Side-chain recognition between a minibinder and a Microbacterium oxidase family protein

A loop proline, lying beside a stretch of beta strands, marked the binding site on the target, a pyridoxamine 5'-phosphate oxidase family protein from Microbacterium. A 70-residue minibinder was modelled against it. Nothing was measured in a laboratory: the structures were predictions, and each effect was judged from the computed interface.

Target sequence: MSSAQDDREVEELPTGECWRLLEIADIGRLAVTHGDGGPDVYPVNFIAHQGRIYLRSGAGPKLRSMIANPAVAIEVDGEEDGFHWSVVVRGVAARTEVDSEILASGAARLVSHEPARKPHVLRITPDSVTGRRFAKRSTPGEPTPPGRGAPPTDAPGKPKPIPHFPPPWQR

Starting binder sequence: LRLRDLSRAQIEQIVRDYMAQLRNIVAVTALALRRVAEQGGDPEVAAAIRRSYRENLELAKEDFLDRLFQ

The proline, target P70, touched I25 and V28 on the binder's first helix and N56 on its second. Around this center, binder R35, R51, E55 and E62 formed salt bridges with target D127, E101, R123 and R95, respectively. Each variant was made from, and compared with, the best design so far, called the reference.

(1) The replacement V28->F, in the first helix, was predicted to diminish binding greatly. Valine had nestled against target P70, A71 and V92, whereas the phenylalanine variant could not be placed on the target with confidence. This nonpolar patch probably lacked room for an aromatic ring.

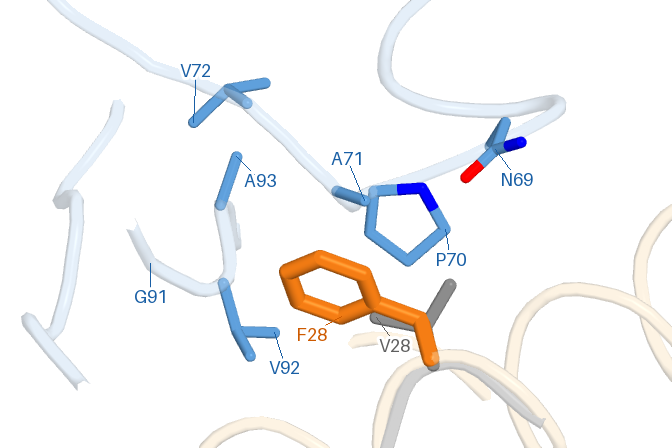
Binder V28->F overlaid on the reference pose near target P70, A71 and V92, with the old side chain gray, the new one orange and target residues blue. Only one of the repeated predictions is pictured each time, with dashes for its possible hydrogen bonds; some don't hold up in repeat predictions, and the text doesn't count them.

(2) With N56->V, in the second helix, predicted affinity fell steeply. Asparagine had lain against target P70 and A94 while hydrogen bonding to the backbone of A93. The variant had no reliable binding mode, plausibly because a valine side chain cannot satisfy a polar backbone group.

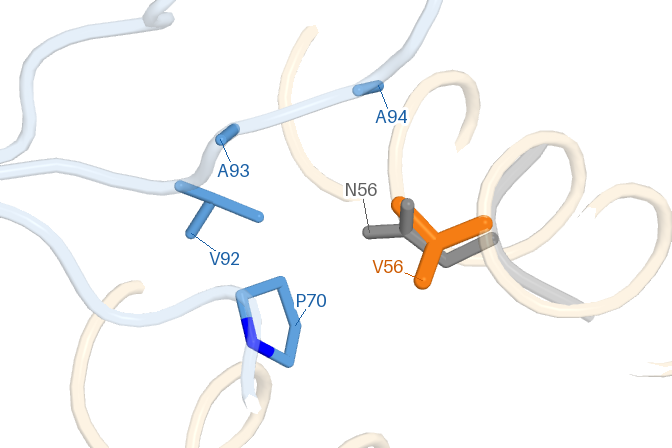
Binder N56->V overlaid on the reference pose, with target P70, A93 and A94.

(3) The pair R35->Y and S52->M was predicted to be very harmful. Binder R35, in the first helix, had paired with target D127; binder S52, in the second, had touched target V92 and hydrogen bonded to R123 and T125. The variant's placement was uncertain. Lost charge pairing or crowding by methionine could each have been responsible.

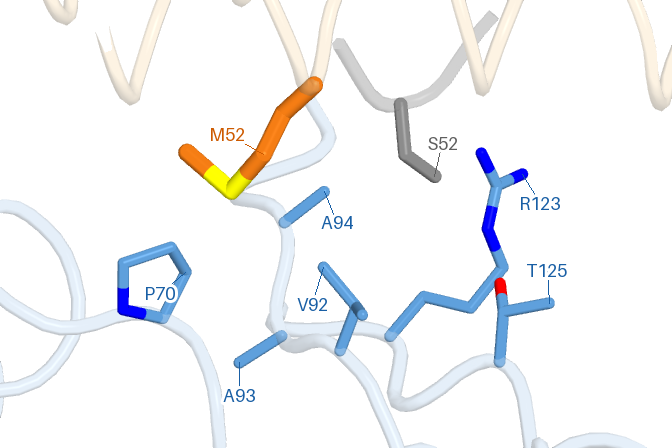
Binder S52->M beside target V92, R123 and T125.

(4) Predicted affinity fell sharply with V45->F, in the second helix. Valine had only grazed target P126, and phenylalanine made no lasting contact with the target. Losing so marginal a contact did not explain so large an effect.

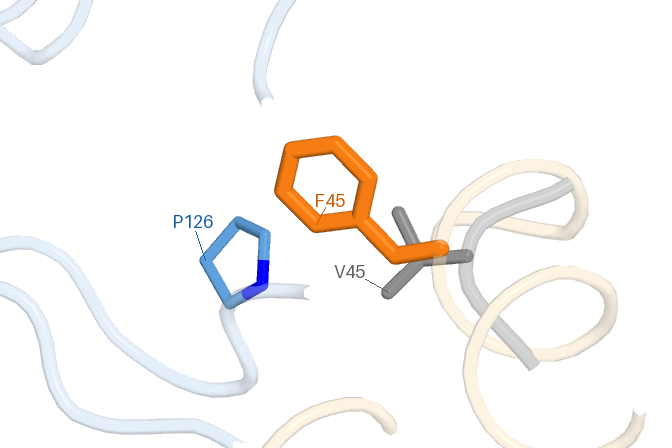
Binder V45->F beside target P126.

(5) Together, R35->W and N56->I were predicted to diminish binding severely. These hydrophobic side chains could supply neither the salt bridge to target D127 nor the hydrogen bond to the A93 backbone, and no dependable complex emerged. Added nonpolar surface apparently failed to compensate, although the two effects could not be separated.

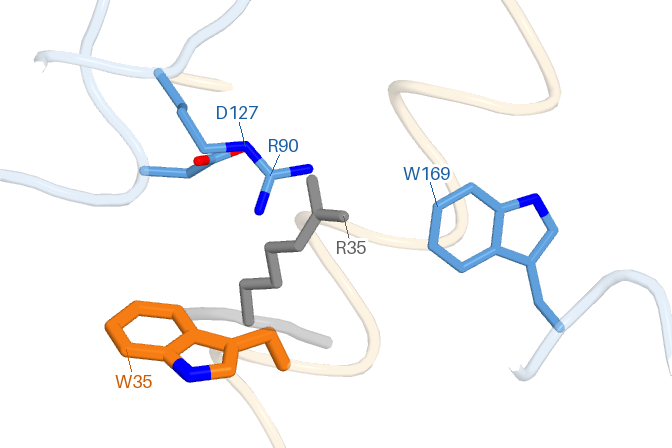
Binder R35->W overlaid on the reference pose, with target R90, D127 and W169.

(6) The replacement V45->L was predicted to boost binding, and this variant became the reference. Leucine settled against target P126, which valine had scarcely reached. Longer than valine and more flexible than phenylalanine, it probably suited the distance to the proline ring. Its greater preference for helices may also have helped.

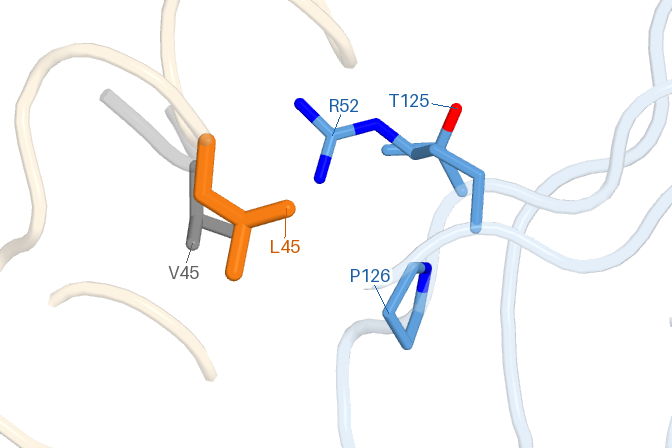
Binder V45->L near target R52, T125 and P126.

(7) When N56->L was combined with L59->Y, predicted affinity fell far below that of the reference. Binder L59, in the second helix, had rested on target I67 and R95, a turn away from the bond between binder N56 and target A93. The variant had no trustworthy pose. Loss of that bond was again a plausible cause, but the bulk of tyrosine may have contributed.

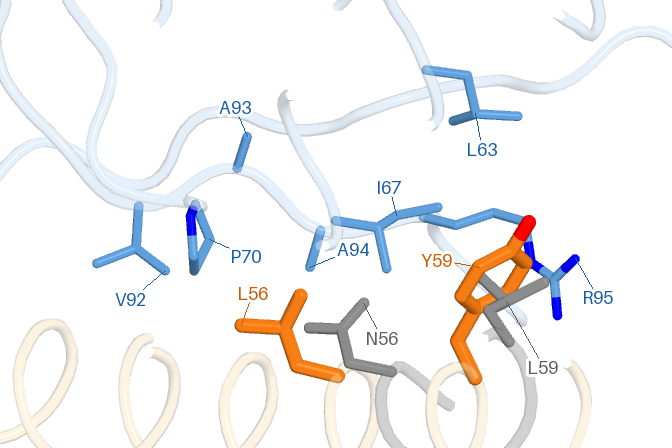
Binder N56->L and L59->Y among target I67, P70, A93 and R95.

(8) On its own, R35->F was predicted to be strongly harmful. Arginine had lain along target D127 and paired with its carboxylate; with phenylalanine, the binder's position became uncertain. The salt bridge therefore seemed to be worth more than any relief from the nearby positive charge of target R90.

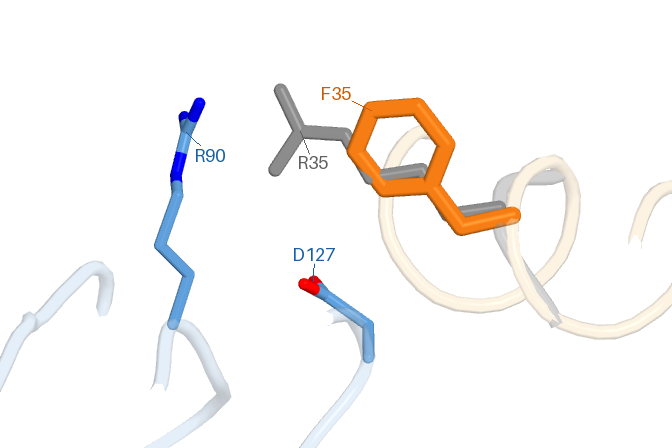
Binder R35->F overlaid on the reference pose, with target R90 and D127.

(9) A large fall in predicted affinity followed V28->L. Valine's fit against target P70, A71 and V92 gave way to a poorly defined complex. Since leucine is also hydrophobic and only one carbon larger, this result and the phenylalanine variant suggested a tight limit on size or shape.

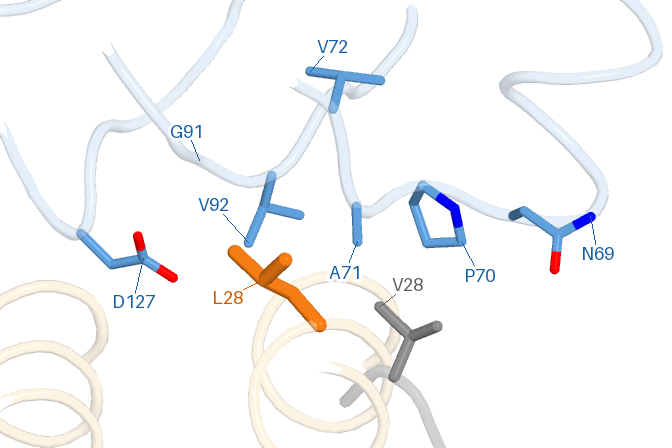
Binder V28->L beside target P70, A71 and V92.

(10) In the first helix, N24->R was predicted to diminish binding greatly. Both side chains leaned on target N69, so the contacts left the result unexplained. Asparagine had hydrogen bonded to the backbone of target A68 in the starting model, hinting that a short amide suited this loop, but that bond was not evident in the current reference.

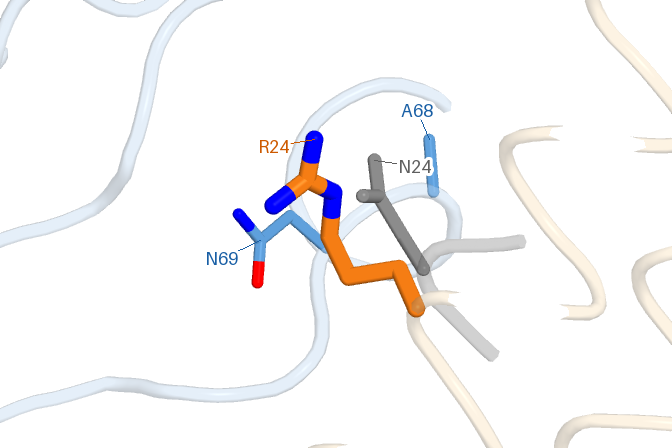
Binder N24->R beside target A68 and N69.

(11) The variant carrying Q39->V, also in the first helix, fell steeply in predicted affinity. In the reference, glutamine had hydrogen bonded to the backbone of target D127. Valine has neither the reach nor the polar group for this, which may explain why no convincing arrangement of the two chains was found.

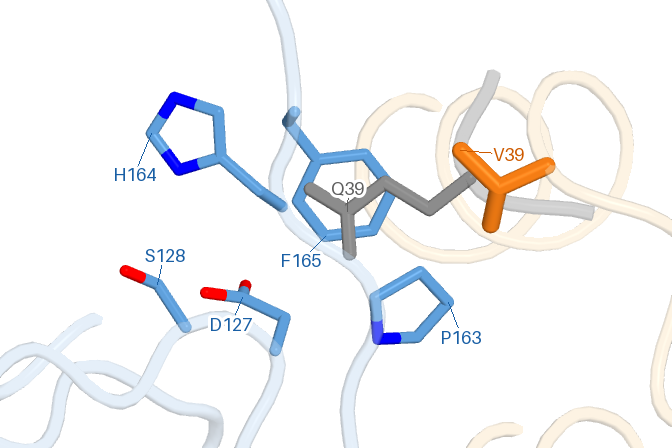
Binder Q39->V near target D127, S128 and H164.

(12) At the same position, Q39->E was predicted to be harmful, though less so than valine. The bond to the target D127 backbone disappeared, and glutamate kept no persistent contact. It resembles glutamine in shape but lacks the amide hydrogen bond donor, and its charge may have been unwelcome near an aspartate.

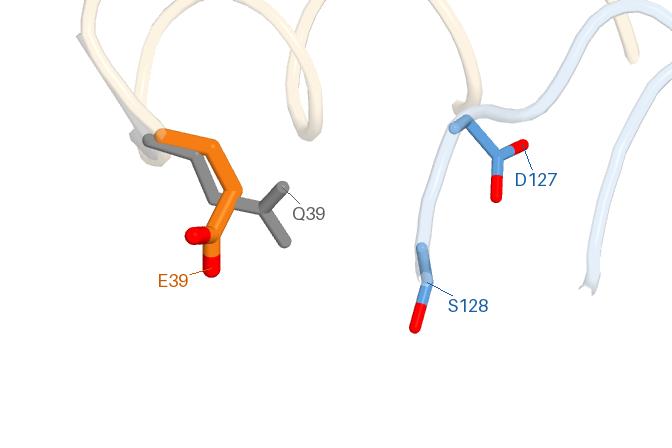
Binder Q39->E near target D127 and S128.

(13) With Q21->A and L59->T, predicted affinity rose, and both replacements joined L45 in the new reference. In the first helix, alanine preserved glutamine's contact with target A68. In the second, threonine stayed against target I67 but gave up leucine's contact with R95. Smaller side chains may have let the helices settle more comfortably, but the contacts offered no clear cause, and neither replacement was examined alone.

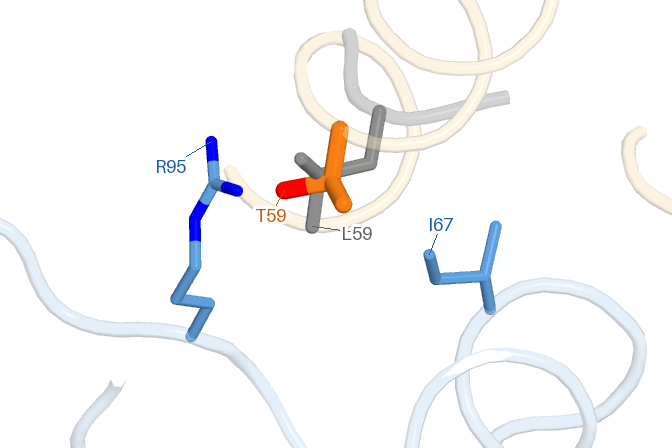
Binder L59->T beside target I67 and R95.

(14) The replacement S52->A was predicted to be harmless, with about the same affinity, and was not carried forward. In this reference, serine's only contact was a hydrogen bond to target R123. Alanine merely brushed target V92, A94 and R123, while binder L45 regained a contact with target P126 that had lapsed in the reference. The hydroxyl thus appeared dispensable, or its loss was offset by that packing.

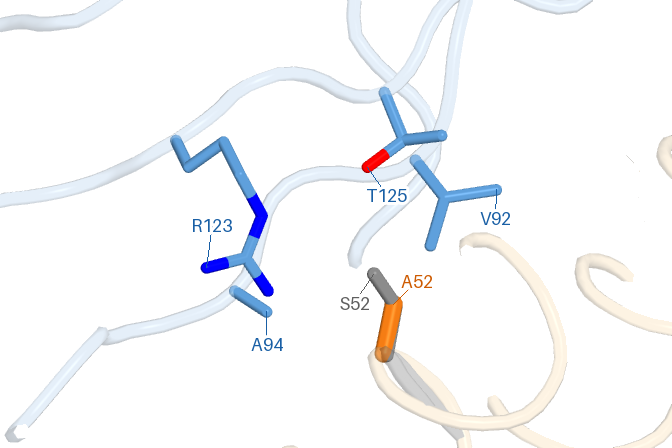
Binder S52->A among target V92, A94, R123 and T125.

(15) Combining R35->M with D63->P was predicted to diminish binding severely. Binder R35 had paired with target D127, and binder D63, in the second helix, had paired with target R64 while touching I67. No reliable complex was obtained. Neither new residue could form a salt bridge, and proline may also have distorted the helix, so the cause could not be assigned to one position.

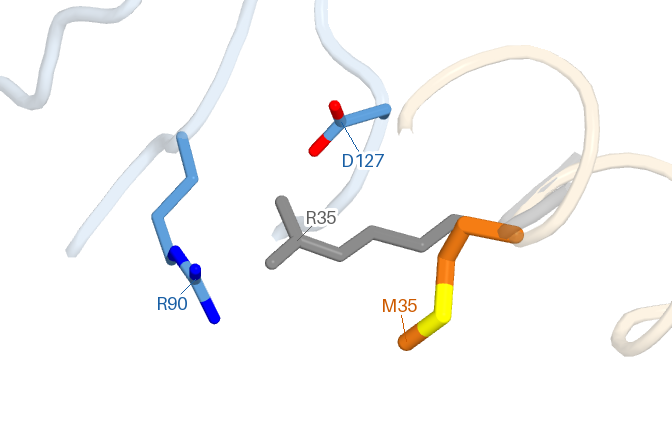
Binder R35->M overlaid on the reference pose, with target R90 and D127.

The best design overall was variant 13, which differed from the start by Q21->A, V45->L and L59->T. Its interface was modelled with confidence, and its predicted affinity was far above that of the starting binder.

Final binder sequence: LRLRDLSRAQIEQIVRDYMAALRNIVAVTALALRRVAEQGGDPELAAAIRRSYRENLETAKEDFLDRLFQ

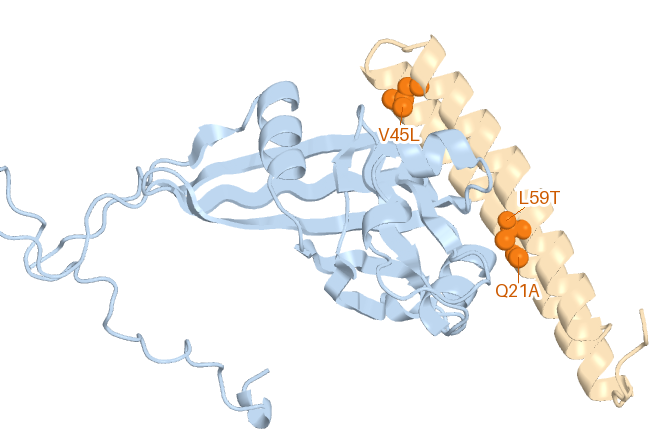
The whole final complex, with the target pale blue, the binder pale orange and the side chains that differ from the start as orange spheres.

The predictions favored a compact nonpolar center with well-placed polar groups around it. On the binder, this meant valine at 28 against target P70, A71 and V92, arginine at 35 opposite target D127, and glutamine at 39 and asparagine at 56 to bond with the target backbone at D127 and A93. Asparagine was also preferred to arginine at binder position 24. Salt bridges from binder R51, E55, E62 and D63 completed the final interface, although none was tested in isolation.

Elsewhere on the binder, the predictions favored leucine at 45 and the combination of alanine at 21 with threonine at 59, and they accepted either serine or alanine at 52. They argued against larger side chains at 28, phenylalanine at 45 and an acid at 39. Most consistently, they disfavored trading the polar side chains at 35, 39 and 56 for hydrophobic ones.